Side-chain changes in a nanobody designed against a DUF2017 family protein

The target was a DUF2017 family protein from Microbacteriaceae, possibly a single domain of it.

Target sequence: MNLTTERLIKLRADAQLERDTFLEHRVRMGEDPSVAYDLVPQVDELVVLTLRDEMLEERGQLAEYELARLAASSGSADADVHRANADRVEFELLREIAESVPELTVAVWRSADRLDL

Starting nanobody, numbered sequentially along the chain: QVQLQESGGGLVQSGGSLRLSCAASRNISSIEMAGWYRQAPGNQRELVASITNGGVTFYVDSVKGRFTISRDIAENTVYLQMNSLNPEDTAVYYCKGYFISGGRFRYYWGKGTQVTVSS

Modelled complex:
């Protein structure tokens, strides 16, 4: 992945709008604004999620990844295997993002910390 | 059980150097991504530098040009060379890493090593 400065600026602007939309929705649904603010991902974490999804889509793997995450939450005996596979795929993509776009490294570490390992 | 062990901290005068080491236990097969964090009293733990399996490094602005992260694959160890130290670098430094262990991704924190820079 080769990310230009202009593309990164665009991604951050879009992520800021998305973040504002999430906050507005949560407050409209009755959450305390301070609690809603803490629960919504930071701007660069949303950028990382967008890049992850774009990479999965470009590779034809987005649907398979989403199905694995759904199966991972099923409570079945196979859930742990599906979770391990999905975590591996996601971590590999996160590592690639950090290698390609060092400016996003902090957000990558925060995103990786959310994986239940 | 200790999966990451830091060493190399200590007391040093301003302008001095220290080299921190983070050794991974032998049951860890590879270091996929590793980083150094630091925490000064009253502050949150913050990322300082990181290195990926492909060798790509990242540094926060406050340490660029002064700190160098590296790894020794054969020794399964990550290093932080800290030059031109100043009192604001005083903190507990923690190693953190993402690893494959037993075919699964894991992350571990080290226990930390104190770095004190006197004026």
């Amino acid at each position: 992945m080769n990310l230009t400065t202009e593309r990164l600026i665009k991604l951050r602007a879009d992520a800021q709008l998305e973040r504002d939309t999430f906050l507005e929705h949560r407050v409209r649904m009755g959450e305390d604004p301070s609690v809603a603010y803490d629960l919504v991902p930071q701007v660069d974490e949303l950028v990382v999620l967008t890049l992850r999804d774009e990479m999965l889509e470009e590779r034809g793997q987005l649907a398979e990844y989403e199905l694995a995450r759904l199966a991972a939450s099923s409570g079945s005996a196979d859930a742990d295997v599906h979770r391990a596979n999905a975590d591996r795929v996601e971590f590999e993509l996160l590592r690639e993002i950090a290698e390609s776009v060092p400016e996003l490294t902090v957000a990558v570490w925060r995103s990786a910390d959310r994986l239940d390992l | 059980q200790v999966q990451l062990q830091e060493s190399g901290g200590g007391l040093v005068q301003s302008g001095g150097s220290l080299r921190l080491s983070c050794a991974a236990s032998r049951n860890i097969s590879s270091i996929e991504m590793a980083g150094w964090y630091r925490q000064a009293p009253g502050n949150q733990r913050e990322l300082v530098a990181s290195i990926t399996n492909g060798g790509v490094t990242f540094y926060v602005d406050s340490v660029k040009g002064r700190f160098t992260i590296s790894r020794d694959i054969a020794e399964n160890t990550v290093y932080l060379q800290m030059n031109s130290l100043n009192p604001e670098d005083t903190a507990v430094y923690y190693c953190k890493g993402y690893f494959i262990s037993g075919g699964r991704f894991r992350y571990y924190w080290g226990k930390g090593t104190q770095v004190t820079v006197s004026s």

Every structure and outcome described here was computed, and none comes from a binding experiment.

The first candidate put proline in place of the nanobody's Met33 in CDR1 and phenylalanine in place of Tyr98 in CDR3, and it ranked worse than the starting design. Both original residues had rested against the target's Phe91 and Trp109, with Tyr98 also reaching Ala112 and Leu117. The altered nanobody could not be placed reliably on the target. Proline restricts the backbone and lacks methionine's reach, but the loss could not be assigned to either change alone.

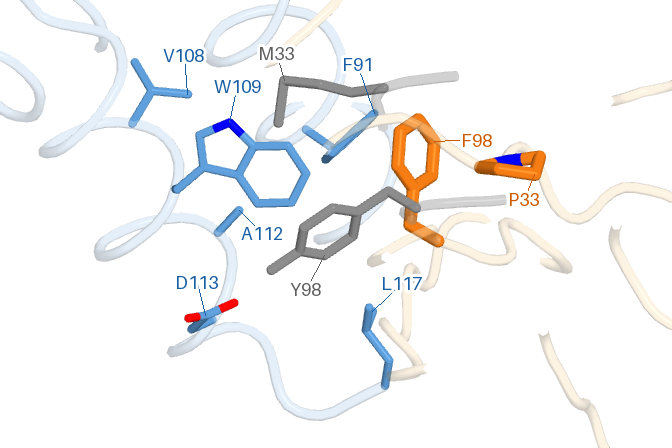
Proline for Met33 and phenylalanine for Tyr98, laid onto the earlier pose near target Phe91 and Trp109, with old side chains gray, new ones orange and target residues blue. These views use one predicted model apiece and draw its polar contacts as dashes; only those that persist from model to model count as bonds in the text.

With tryptophan in place of Phe58 in CDR2, predicted binding was greatly improved. The new ring lay against the same target residues as the old one: Pro102, Thr105 and Val106. The partners alone therefore did not explain the gain, although the broader indole may have covered this largely nonpolar patch more fully. This candidate became the best design so far.

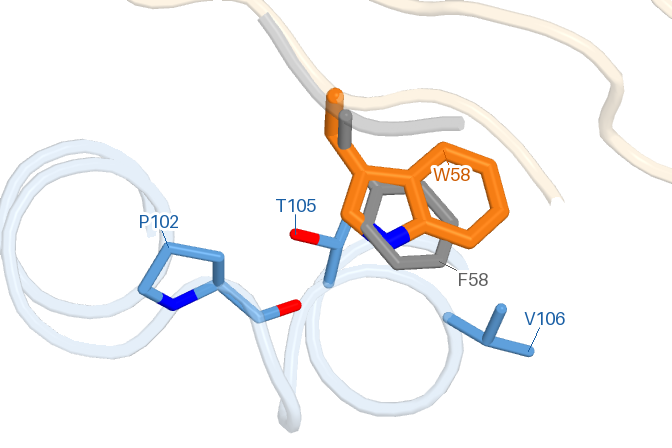
Tryptophan in place of Phe58, beside target Pro102, Thr105 and Val106.

Isoleucine in place of Glu32 in CDR1 reduced predicted binding. The glutamate had leaned on the target's Phe91 while forming a salt bridge with its Arg95. Isoleucine kept the contact with the ring but had no charge to offer the arginine, which was the likely cost. Glu32 was retained.

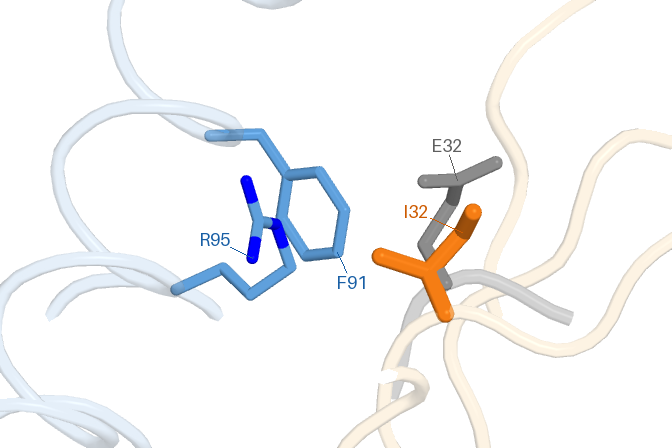
Isoleucine in place of Glu32, with target Phe91 and Arg95.

The next candidate carried two CDR3 changes, aspartate in place of Gly103 and asparagine in place of Tyr107, and it ranked better. Gly103 had only grazed the target's Arg88, and the aspartate found no stable partner. Tyr107 had lain against the target's Leu117, whereas asparagine made a hydrogen bond to that residue's backbone. The bond was a plausible source of the gain, but this comparison could not separate the changes. Both were carried forward.

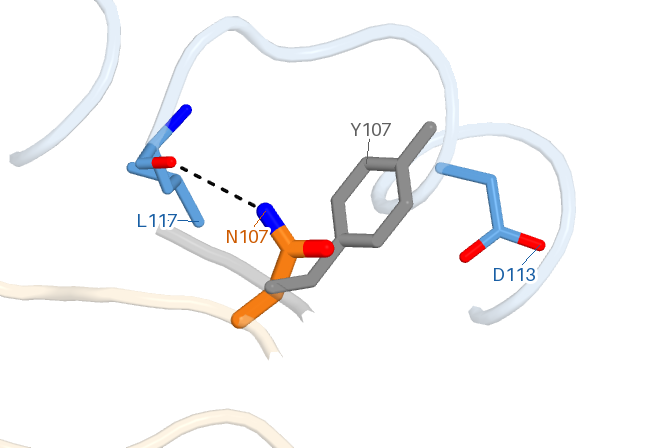
Asparagine in place of Tyr107, near target Asp113 and Leu117.

Predicted binding was essentially unchanged by glutamine in place of Asn53 in CDR2. Asparagine had sat against the target's Arg95, and the longer amide only brushed Arg95 and Glu99. Nearby, the nanobody's Ser50 gained a hydrogen bond to target Trp109, without evident benefit. The change was not kept.

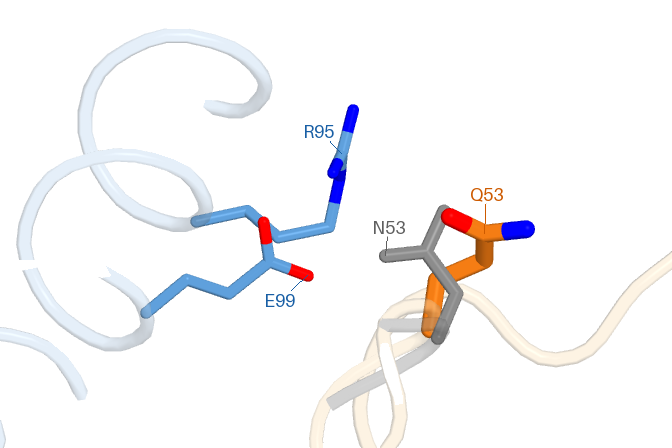
Glutamine in place of Asn53, near target Arg95 and Glu99.

A candidate with tyrosine in place of Glu32 ranked worse than the best design so far. The ring touched both Phe91 and Arg95 of the target, and the nanobody's Phe105 picked up a contact with Leu117, but the salt bridge was gone. Since both an aliphatic and an aromatic replacement had fallen short, the negative charge seemed to be what mattered, and glutamate stayed.

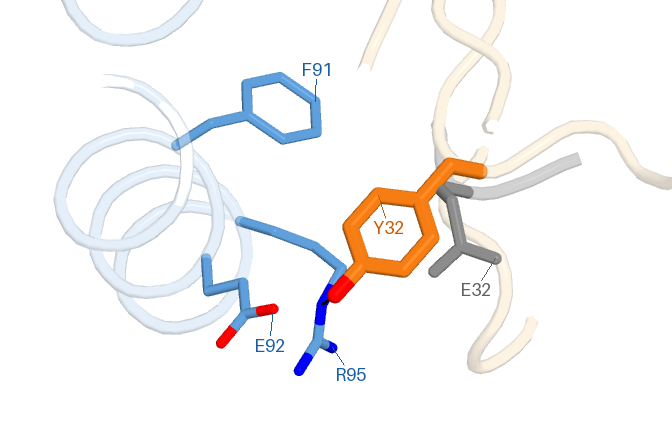
Tyrosine in place of Glu32, with target Phe91, Glu92 and Arg95.

Arginine in place of Asn53 left the ranking about where it was. Like asparagine, it lay against the target's Arg95, though it now brought two positive charges close together. The Ser50 bond to target Trp109 appeared again. Any repulsion was apparently mild or offset, suggesting a tolerant position, and Asn53 remained.

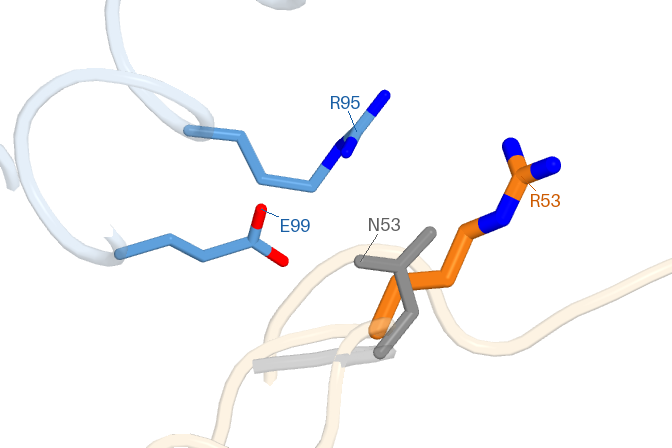
Arginine in place of Asn53, near target Arg95 and Glu99.

Methionine in place of the nanobody's Arg106 in CDR3 made no appreciable difference to predicted binding. Each side chain had only a glancing contact with target Leu117, so the charge probably had little work to do at the interface. Ser50 again bonded to target Trp109. The change was set aside.

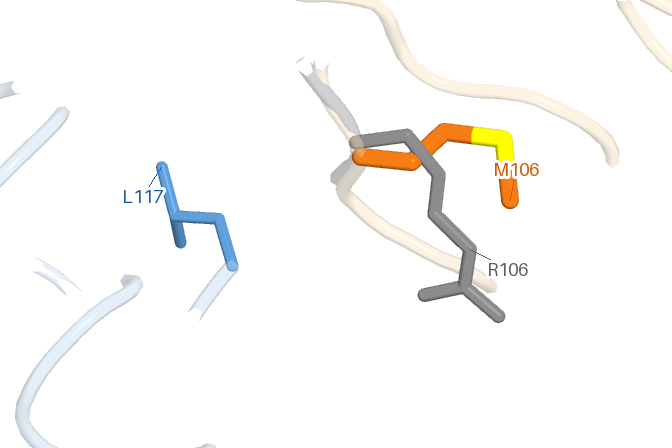
Methionine in place of Arg106, near target Leu117.

Valine in place of Met33, together with aspartate in place of Gly35 in CDR1, ranked far worse, and both were dropped. In the best design so far, Met33 touched the target's Phe91, Val108 and Trp109, while Gly35 lay at the fringe of Trp109. The candidate gave no trustworthy binding arrangement. Shortening the methionine could have left a gap, and a carboxylate where there had been no side chain could have crowded the site or buried a charge.

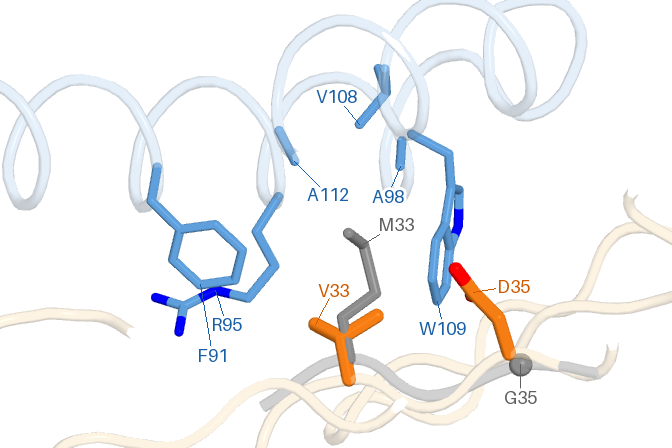
Valine for Met33 and aspartate for Gly35, laid onto the earlier pose near target Phe91, Val108 and Trp109.

With isoleucine in place of the nanobody's Phe105 in CDR3, predicted binding stayed level. Isoleucine preserved the ring's contacts with target Arg88 and Phe91 and added Leu117. Elsewhere, the nanobody's Arg104 met target Ala84, and Ser50 bonded to Trp109. An aromatic ring seemed dispensable here, but the added contacts brought no gain and the change was not adopted.

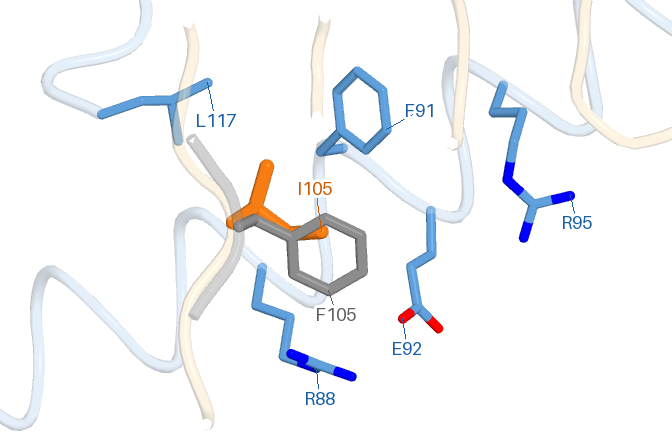
Isoleucine in place of Phe105, near target Arg88, Phe91 and Leu117.

Phenylalanine in place of Tyr98, this time alone, ranked about the same and was not kept. In the best design so far, the tyrosine made hydrogen bonds to the side chain and backbone of target Asp113. Phenylalanine lost these and the Leu117 contact, but stayed against Phe91, Trp109 and Ala112. The nanobody's Asn53 also left target Arg95, while Ser50 bonded to Trp109. The hydroxyl thus appeared expendable, which made proline the likelier cause of the first candidate's loss, although the background differed.

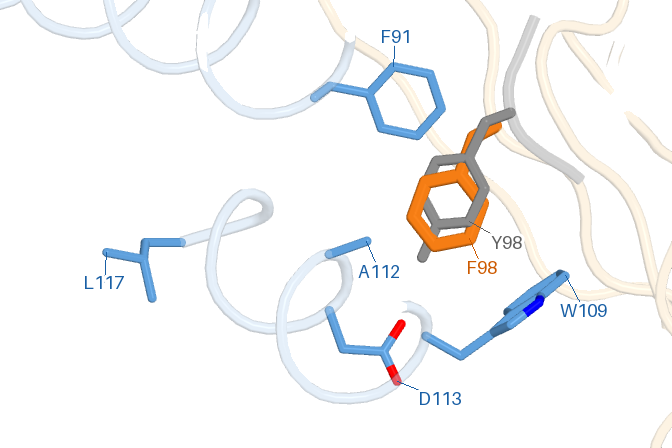
Phenylalanine in place of Tyr98, with target Phe91, Trp109, Ala112, Asp113 and Leu117.

Leucine in place of the nanobody's Phe105 improved predicted binding, giving a new best design so far. Leucine kept target Phe91, gave up Arg88, and reached Asp87 and Leu117. The nanobody's Thr52 now touched Arg95, Ser50 bonded to Trp109, and the backbone of Asp103 bonded to Arg88. Meanwhile, Tyr98 lost its hydrogen bonds to target Asp113, and Asn107 lost its bond to Leu117. Isoleucine had also reached Leu117 without a gain, so leucine's particular shape, branching farther from the backbone, may have let the loop settle better.

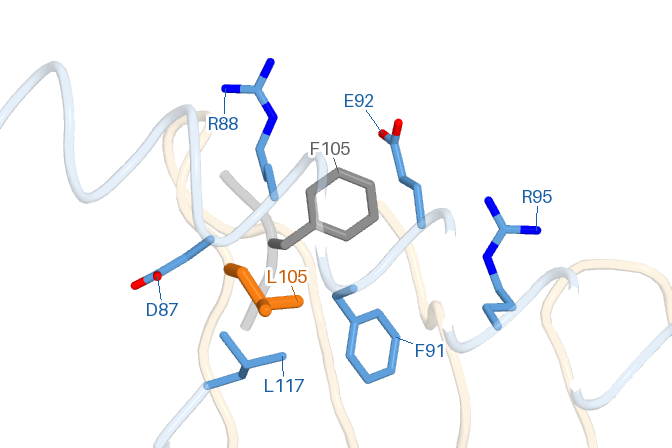
Leucine in place of Phe105, near target Asp87, Arg88, Phe91 and Leu117.

Predicted binding was reduced when valine in place of Met33 was the only change, so methionine stayed. Valine still touched target Phe91 and Trp109 and added Arg95, but it missed Val108. The nanobody's Tyr37, Leu47 and Ser50 all lost interactions with Trp109. New contacts from Trp58 to target Pro102 and from Tyr98 to Asp113 did not compensate. Methionine's length probably helped seat the nanobody around Trp109. The earlier, larger loss suggested that aspartate at position 35 had done additional harm.

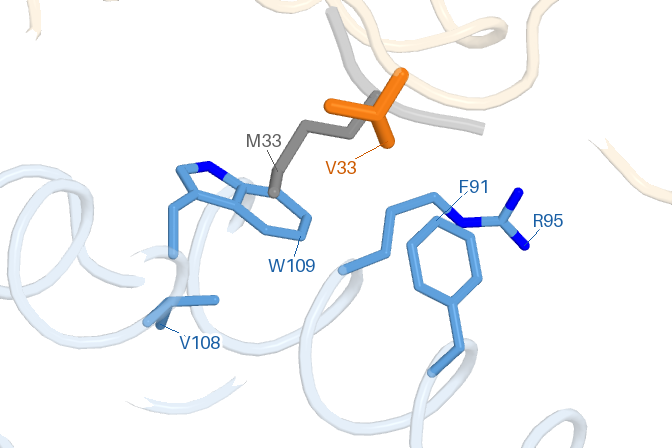
Valine in place of Met33, with target Phe91, Arg95, Val108 and Trp109.

Restoring glycine in place of Asp103 left predicted binding effectively unchanged. The hydrogen bond to target Arg88 survived, as it came from the nanobody's backbone and needed no side chain. This pointed toward Asn107 as the useful half of the earlier pair, though Leu105 had since altered the loop's contacts. The best design so far kept its aspartate.

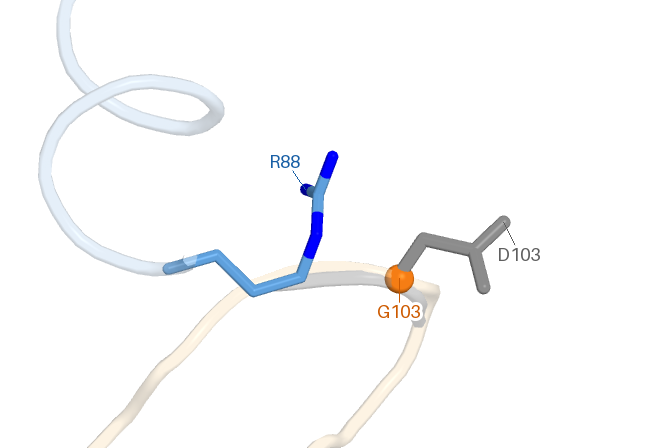
Glycine in place of Asp103, beside target Arg88.

Histidine in place of Thr52 in CDR2 ranked worse and was discarded. Threonine had touched the target's Arg95 and Glu99 and made a hydrogen bond to the latter. Histidine lay against target Ala98 and Glu99, with neither that bond nor the Arg95 contact. The nanobody also lost the Gly54 backbone bond to Glu99, the Met33 contact with Val108 and the Ser50 bond to Trp109, although Trp58 gained interactions with Pro102. The rigid ring may have nudged the surrounding residues out of position.

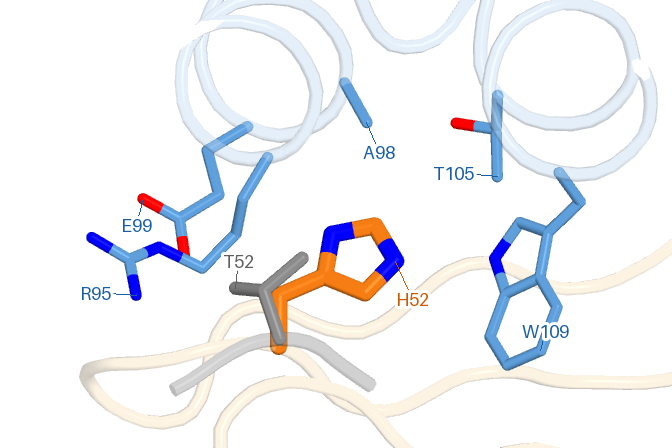
Histidine in place of Thr52, near target Arg95, Ala98 and Glu99.

For leucine in place of Thr52, the ranking was about the same, and threonine was retained. Leucine also gave up the hydrogen bonds from positions 52 and 54 to target Glu99, so their loss alone could not explain histidine's result. It stayed against target Arg95 and Glu99, added Ala98, and preserved the Met33 and Ser50 interactions. Nonpolar contact may have made up for the missing bonds.

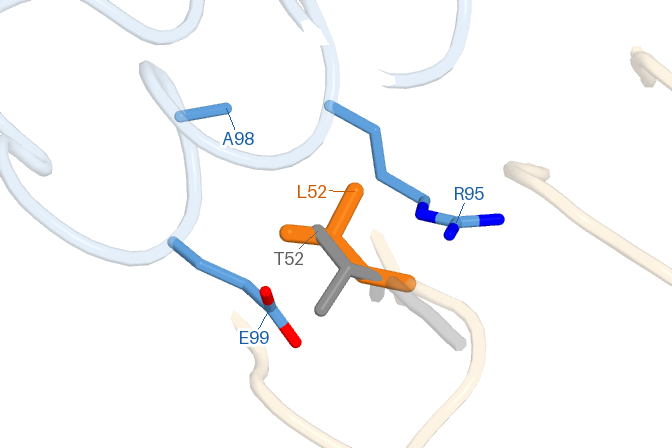
Leucine in place of Thr52, with target Arg95, Ala98 and Glu99.

The best design overall had tryptophan in place of Phe58, aspartate in place of Gly103, leucine in place of Phe105 and asparagine in place of Tyr107. It ranked far better than the start, and its interface was predicted with confidence.

Final nanobody: QVQLQESGGGLVQSGGSLRLSCAASRNISSIEMAGWYRQAPGNQRELVASITNGGVTWYVDSVKGRFTISRDIAENTVYLQMNSLNPEDTAVYYCKGYFISGDRLRNYWGKGTQVTVSS

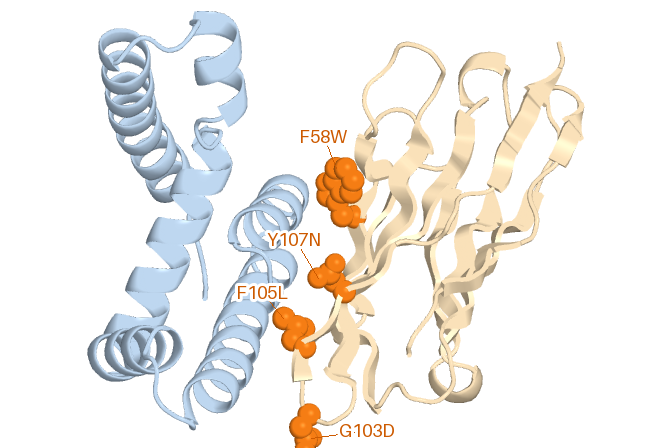
The final complex, with the target pale blue, the nanobody pale orange and side chains that differ from the start as orange spheres.

The predictions favored a nanobody that covered the target's helical surface around Phe91 and Trp109. Long, flexible Met33 and an aromatic ring at position 98, with or without a hydroxyl, touched both residues. Ser50, Lys96 and the framework residues Tyr37 and Leu47 also surrounded Trp109, though none was changed to test its role. Tryptophan at position 58, against target Thr105 and Val106, gave the largest predicted gain. Leucine was preferred to phenylalanine or isoleucine at nanobody position 105, between target Asp87, Phe91 and Leu117.

Among the polar contacts, the predictions favored a negative charge at position 32 to pair with target Arg95. Position 52, beside target Glu99, accepted threonine or leucine. Asn107 was probably helpful, although its hydrogen bond did not persist, and the final salt bridge from Arg104 to target Asp80 went untested. Nanobody positions 53, 103 and 106 tolerated the replacements tried. The changes to avoid, by these predictions, were removing the charge of Glu32, shortening Met33, putting histidine at position 52 and, less certainly, introducing proline at position 33 or aspartate at position 35.